Binder design against a bacterial death domain-containing protein

Target sequence: MPAVVVANEWVETARLFGDPENVITDALRNYSIEQCQQRINQAVAQITGYKQQYHCDYKHFHRAIQIDESFLTQIEAQNPLWEEDTMEWEYWLEEQQVWLNRLGDILRR

Starting binder sequence: GVEELKERLLEALERAAEPDSRRVFYELKGEYKAVREEAYERLDPEELREAAELYEILRQILSARRIAREAAAARQ

Modelled complex:
Amino acid sequence: MPAVVVANEWVETARLFGDPENVITDALRNYSIEQCQQRINQAVAQITGYKQQYHCDYKHFHRAIQIDESFLTQIEAQNPLWEEDTMEWEYWLEEQQVWLNRLGDILRR
Amino acid sequence: GVEELKERLLEALERAAEPDSRRVFYELKGEYKAVREEAYERLDPEELREAAELYEILRQILSARRIAREAAAARQ
Repeated sequence: MPAVVVANEWVETARLFGDPENVITDALRNYSIEQCQQRINQAVAQITGYKQQYHCDYKHFHRAIQIDESFLTQIEAQNPLWEEDTMEWEYWLEEQQVWLNRLGDILRR
Repeated sequence: GVEELKERLLEALERAAEPDSRRVFYELKGEYKAVREEAYERLDPEELREAAELYEILRQILSARRIAREAAAARQ
């Protein structure tokens, strides 16, 4: 089992607030929650940008570019990087899901 | 494994203008997703970096395919 050395100054600081082991554990939990939230927020911002740019959610967009020739023609005329956008939009949806899962795991502890 | 996939991605990048480049791209993207999924499961920093590199090559292939299509259209 891996161990991490914590400088004595931080152990003594933690002691000001309670049992050092519990204080440090709670601090890491809170930090981890905040880090997950930041990554979720980043993904949501990207996804929201694509929804606004393309006027639909990804599920509709992905299906429409495959079966709706009029939609695709309009998209290509207005969005020269639409294929790159498709890949990035999908990437951020997957990132959102990964970090939501990790946040859920932390919260269940 | 990952080095073989990287070599295939770089080869696909060189051949982005070929007629079957779209089919090859989606095939390699599927393999990339498996690598990415394992990297997230193991949380190994080196595997995560490798997955990110594969993703970047995929992005370059899409850009190269678009440029090739634009060049072909400009020839009338």

Every structure and every effect on binding described here is a computed prediction, not a measurement.

1. What does R65Q, in the binder's third helix, do to the modelled interaction? It leaves it about as strong as before. The binder's Arg65 forms a salt bridge with the target's Glu83, whereas the shorter, uncharged glutamine finds no lasting partner. In the mutant, however, the binder's Arg22 pairs with Glu83, which may make up for the loss. The starting design remains the parent sequence, the one on which the next mutant is built and against which it is judged.

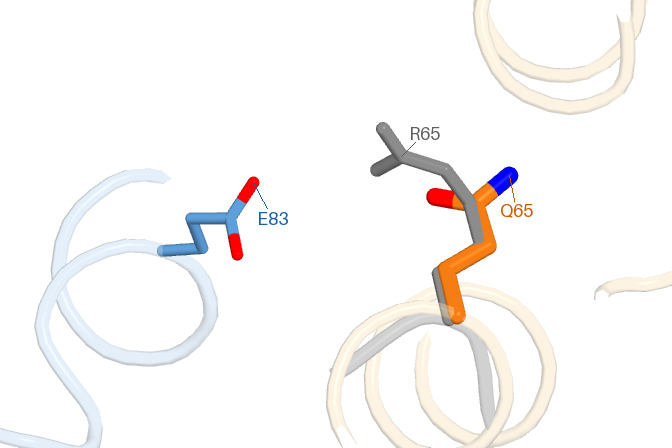
R65Q is shown beside the target's Glu83, with the old side chain in gray, the new one in orange and target residues in blue. Dashes in these pictures mark polar contacts in a single prediction; the discussion ignores those that don't recur across predictions.

2. How does the binder fare with Y55H+L62M+R66N, all in the third helix? The modelled interaction gets much weaker. In the parent sequence, Tyr55 lies against the target's Met87 and Tyr91 and hydrogen-bonds to its Glu88. The binder's Leu62 rests on the target's Glu83, Glu84 and Met87, while its Arg66 touches the target's Leu81 and pairs with Glu84. The mutant has no reliably predicted placement, so its contacts cannot be read. A smaller ring, a more flexible hydrophobic side chain and the loss of a positive charge could each contribute, and none is kept.

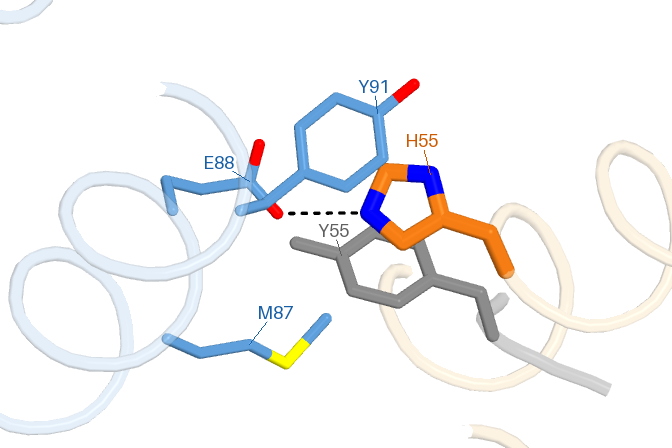
Y55H is shown with the target's Met87, Glu88 and Tyr91.

3. What is the effect of Y55F alone? It is expected to hurt a great deal, and the binder again lacks a dependable position on the target. Phenylalanine retains the ring that lies against the target's Met87 and Tyr91, but lacks the hydroxyl that bonds to its Glu88. The inference is that a ring alone is not enough at this partly polar site. Tyr55 stays in the binder.

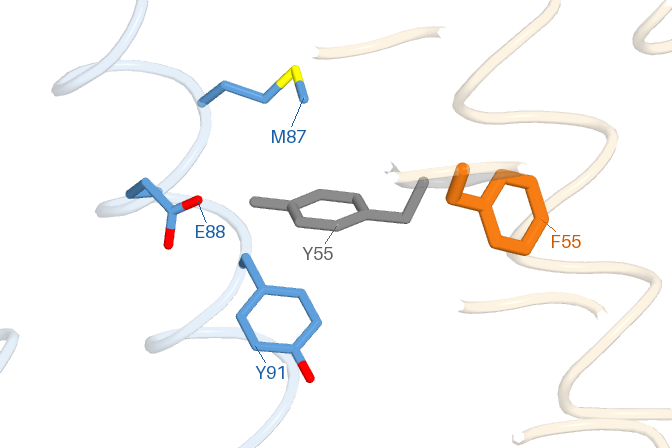
Y55F, overlaid on the parent sequence's pose, is shown with the target's Met87, Glu88 and Tyr91.

4. What follows from K6R+L9I+L43F, which alters the binder's first helix and the loop after its second? The modelled interaction gets stronger. Binder positions 6 and 9 make no lasting contact with the target before or after. In the loop, Leu43 only grazes the target's Arg102, whereas Phe43 lies against both Arg102 and Trp99. A flat aromatic ring is well suited to an arginine side chain and to another ring, so this is a plausible source of the gain, although it is not tested alone. The binder's Arg22 also picks up a salt bridge with the target's Glu83. This mutant becomes the parent sequence.

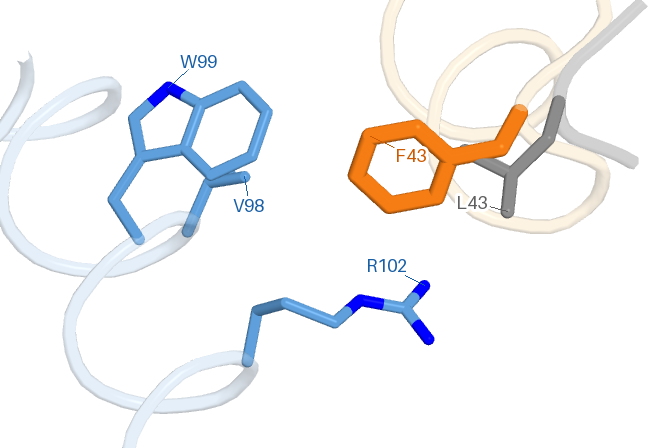
L43F is shown with the target's Val98, Trp99 and Arg102.

5. Does R42E+P45I, on either side of that loop, change the prediction? Yes, the pair is expected to help. Neither position holds a steady contact with the target in either form. Elsewhere, the binder's Ser63 gains a hydrogen bond to the target's Glu84, and its Phe43 loses touch with the target's Trp99. Swapping a charge at the end of the second helix and removing a proline at the start of the third might adjust how the helices sit, but the contacts give no clear explanation. Both replacements pass into the parent sequence.

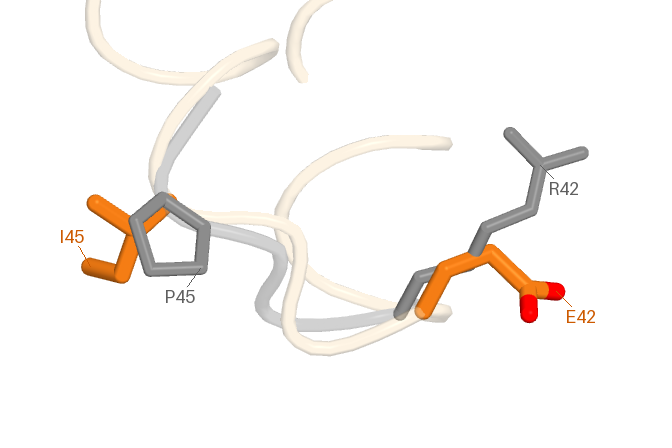
R42E+P45I is shown, with no target residue near enough to be drawn.

6. What happens with E47L, early in the binder's third helix? The result is a stronger modelled interaction. Neither the glutamate nor the leucine makes lasting contact with the target, but the binder's Arg36 gains a hydrogen bond to the backbone of the target's Tyr91. The effect is presumably indirect: leucine favors helices, and dropping a negative charge may suit so acidic a target surface. Leu47 joins the parent sequence.

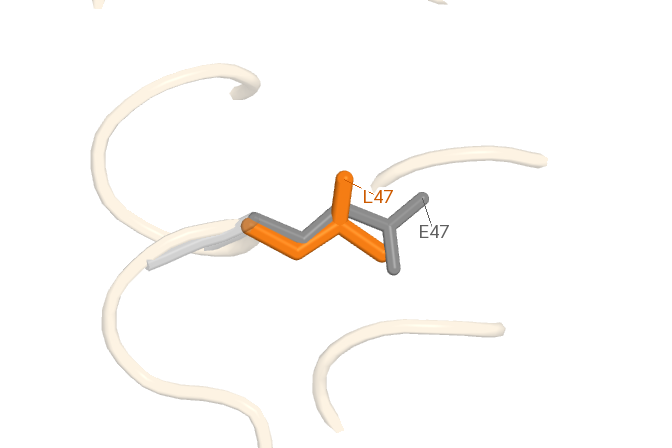
E47L is shown, with no target residue in range to be drawn.

7. How does F25H, in the binder's second helix, affect the complex? It is expected to hurt badly. Phe25 rests on the target's Met87. His25 also reaches Met87, and it adds packing and a hydrogen bond with the target's Tyr91, but the binder now sits in a different pose. Extra contacts at one residue therefore need not mean a better design. The methionine probably prefers the larger, nonpolar ring, and the parent sequence keeps Phe25.

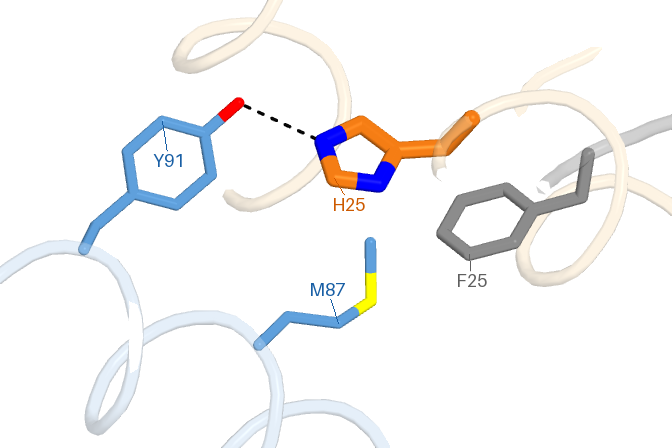
F25H is shown with the target's Met87 and Tyr91.

8. What comes of K33R+R69L, in the second and third helices? The modelled interaction weakens sharply. In the parent sequence, Lys33 forms salt bridges with the target's Glu90 and Glu94, and Arg69 forms one with its Glu83. The mutant cannot be placed with any certainty. Arginine preserves the charge at position 33 but has a bulkier tip, and leucine at position 69 cannot pair with a glutamate at all. Either could be responsible, and both are dropped.

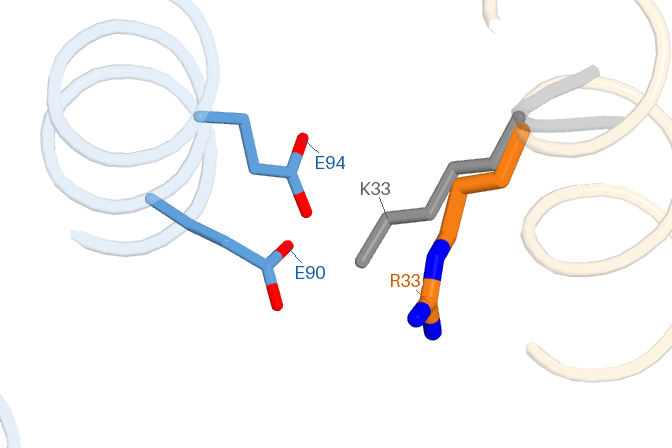
K33R, overlaid on the parent sequence's pose, is shown with the target's Glu90 and Glu94.

9. Where does L58A+R69E, in the third helix, leave the design? It leaves the modelled interaction far weaker, with no trustworthy binding arrangement. The binder's Leu58 is part of the hydrophobic cover over the target's Met87, and alanine is probably too short for that role. Glutamate at binder position 69 would put a negative charge where arginine pairs with the target's Glu83. Both mutants that remove Arg69 fare poorly, which suggests that it matters, though each carries a second replacement. The parent sequence is unchanged.

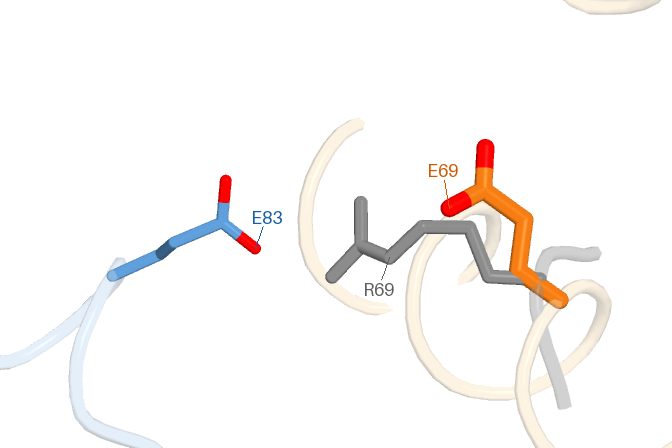
R69E, overlaid on the parent sequence's pose, is shown with the target's Glu83.

10. What does the prediction make of Y32F, in the binder's second helix? This replacement is expected to do considerable harm. Tyr32 only brushes the target's Tyr91, and Phe32 has no steady partner, yet the whole binder shifts. Its Lys33 loses the salt bridge to the target's Glu90, and its Arg36 loses both packing and the backbone hydrogen bond at Tyr91. The binder's Arg22 and Tyr26 now meet the target's Met87, and Arg22 pairs with Glu83, evidently without making up the difference. The hydroxyl may help set the pose, though the contacts do not show how. Tyr32 is retained.

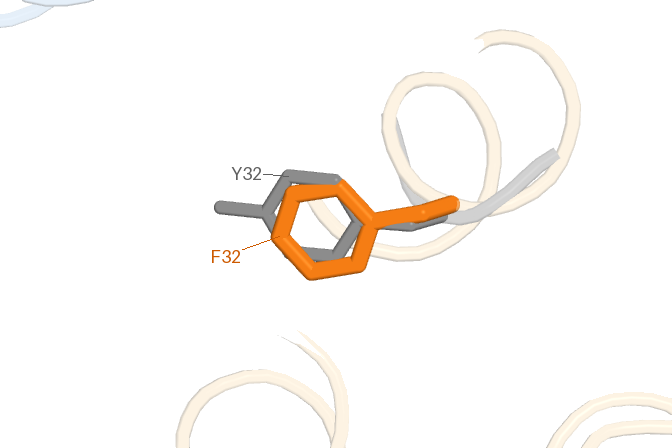
Y32F is shown with the parent sequence overlaid on the mutant's pose and no target residue close enough to draw.

11. How does the design respond to R59F, in the third helix? Its modelled interaction becomes much weaker. The binder's Arg59 lies along the target's Met87, and in the starting design it also pairs with Glu88. Phe59 sits against the target's Tyr91 instead, with the binder in a different pose. A long, flexible side chain with a charged tip probably suits a methionine bordered by glutamates better than a rigid ring does. Arg59 stays.

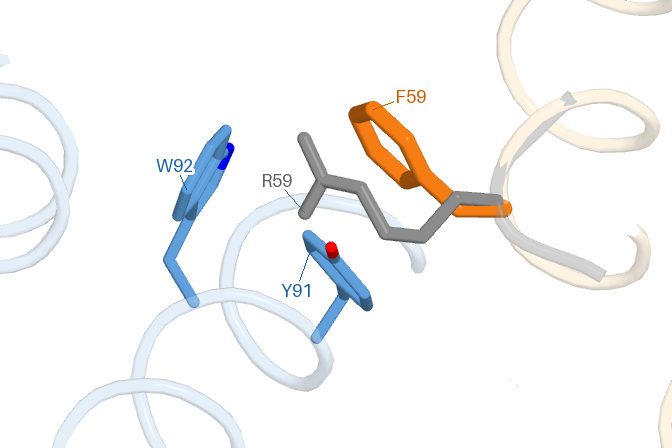
R59F is shown with the target's Tyr91 and Trp92, with the parent sequence overlaid on the mutant's pose.

12. What is the outcome of G1S+F25H, at the binder's N-terminus and in its second helix? The combination is expected to hurt greatly. Position 1 has no lasting target contact as glycine or serine. His25 again touches the target's Met87 and Tyr91 and hydrogen-bonds to the latter, where Phe25 rests only on Met87. Meanwhile the binder's Leu58 comes off Met87, and its Arg36 loses the bond to the backbone of Tyr91. Since F25H alone also does badly, the histidine is the likely cause. Neither replacement is carried forward.

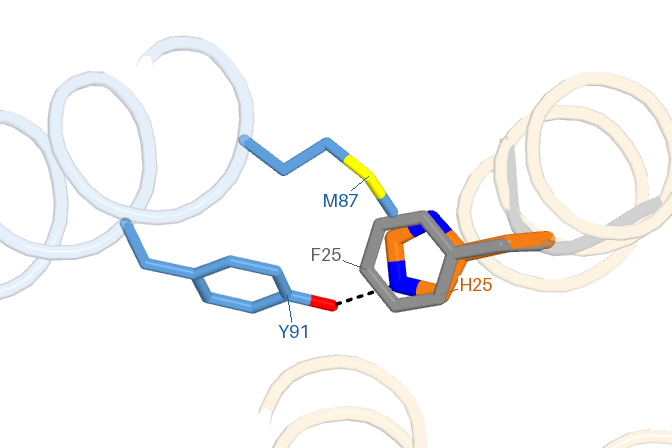
F25H is shown with the target's Met87 and Tyr91, with the parent sequence overlaid on the mutant's pose.

13. What about F25V+R65L, in the second and third helices? Here the modelled interaction loses much of its strength. The binder's Val25 no longer reaches the target's Met87, Leu65 gives up the salt bridge to its Glu83, and Arg36 loses its hydrogen bond to the target's Tyr91 backbone. New contacts from the binder's Arg22, Lys29 and Tyr55, to the target's Glu83, Met87 and Glu88 respectively, do not rescue the mutant. Glutamine is tolerated at position 65 in the starting design, so suspicion falls on the small valine, but leucine may contribute too. The parent sequence stands.

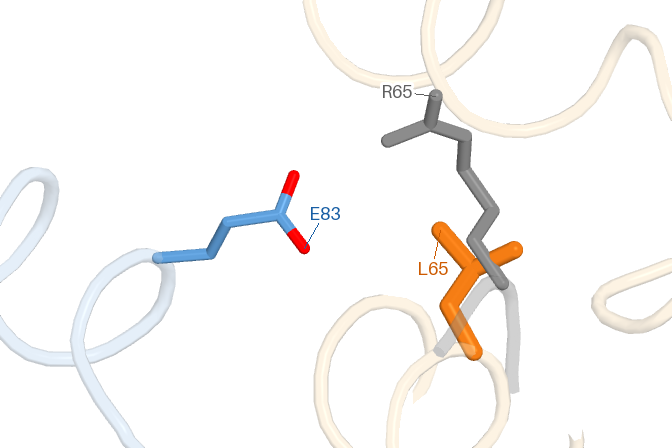
R65L is shown with the target's Glu83.

14. What results from E42R+F43N+Q60E, which spans the end of the second helix, the loop and the third helix? The modelled interaction stays roughly level. Binder positions 42 and 60 have no steady target contact in either form. Asn43 hydrogen-bonds to the target's Arg102 in place of the packing that Phe43 provides, and the binder's Tyr40 gains packing against the target's Glu95. Arg102 thus seems to accept a polar partner as well as a ring, at least alongside these other changes. With no clear gain, the mutant is not adopted.

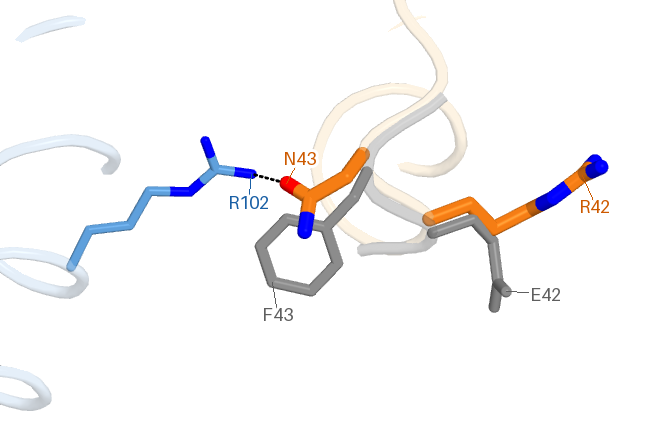
F43N and E42R are shown with the target's Arg102.

15. How does F43L+Y55F, in the loop and the third helix, turn out? It is expected to hurt severely, and no reliable placement emerges. In the parent sequence, Phe43 lies against the target's Arg102, and Tyr55 against its Met87 and Tyr91. Leu43 is compatible with a defined pose in the starting design, whereas Y55F alone disrupts that pose, so Y55F is the likelier cause. The current parent sequence shows no steady bond from Tyr55 to the target's Glu88, so that bond may not be the hydroxyl's whole value. Both replacements are discarded.

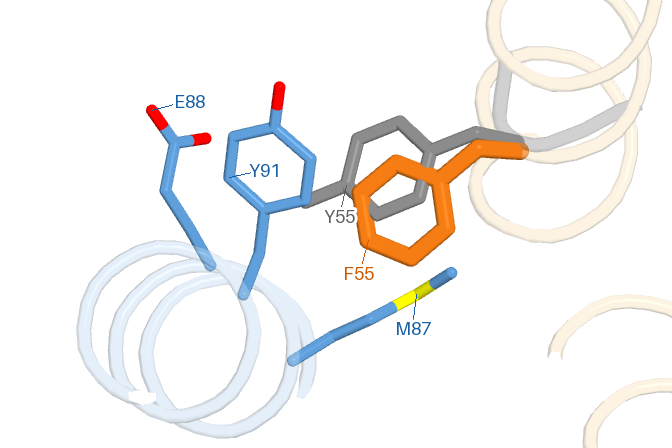
Y55F, overlaid on the parent sequence's pose, appears with the target's Met87, Glu88 and Tyr91.

16. What does R66K, in the binder's third helix, do? It makes the modelled interaction far weaker. Like Arg66, Lys66 forms a salt bridge with the target's Glu84, and it even adds a hydrogen bond to the backbone of the target's Pro80. The contacts do not account for the loss. Arginine's longer reach and broad, flat tip may matter beyond its charge, and it stays in the parent sequence.

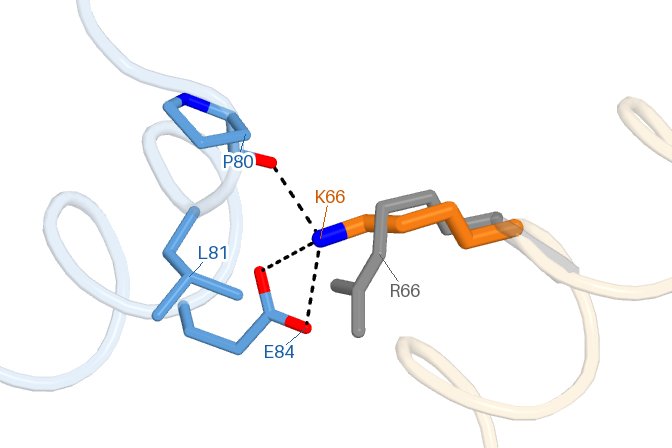
R66K is shown with the target's Pro80, Leu81 and Glu84.

The best design overall is the sixth mutant, which carries K6R+L9I+R42E+L43F+P45I+E47L. Its modelled interaction is much stronger than that of the starting design, and its interface is predicted with confidence.

Final binder sequence: GVEELRERILEALERAAEPDSRRVFYELKGEYKAVREEAYEEFDIELLREAAELYEILRQILSARRIAREAAAARQ

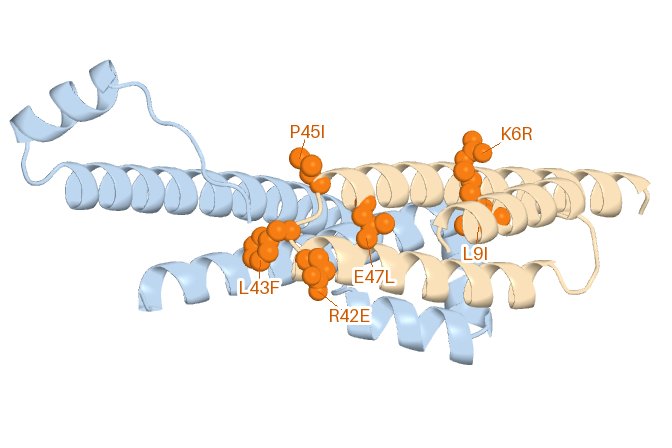
The final complex is shown with the target in pale blue, the binder in pale orange and the side chains that differ from the start as orange spheres.

The predictions favor a binder that covers the target's Met87 with large side chains: Phe25, Tyr55, Leu58, Leu62 and the long stem of Arg59. Around this core they favor positive charges facing the target's glutamates, with Lys29 at Glu90, Lys33 at Glu90 and Glu94, Arg36 at Glu94 and Glu95, Arg66 at Glu84, and Arg65 and Arg69 at Glu83. Of these, Arg65 appears dispensable when Arg22 steps in. The binder's Arg36 also engages the target's Tyr91, and its Ser63 bonds to Glu84. At the far end, the binder's Tyr40 meets the target's Glu95, Val98, Trp99 and Arg102, while binder position 43 can offer Arg102 a ring or, apparently, a polar amide.

The predictions disfavor a smaller or more polar residue at binder position 25, a phenylalanine at 59, and even the conservative swaps Y32F, Y55F and R66K. Trimming Leu58 or removing the charge of Arg69 also looks risky, though neither is tested alone. The predicted gains come from mutants that leave the core and its surrounding charges in place and alter the interface's edge or positions outside it, mostly around the loop between the second and third helices.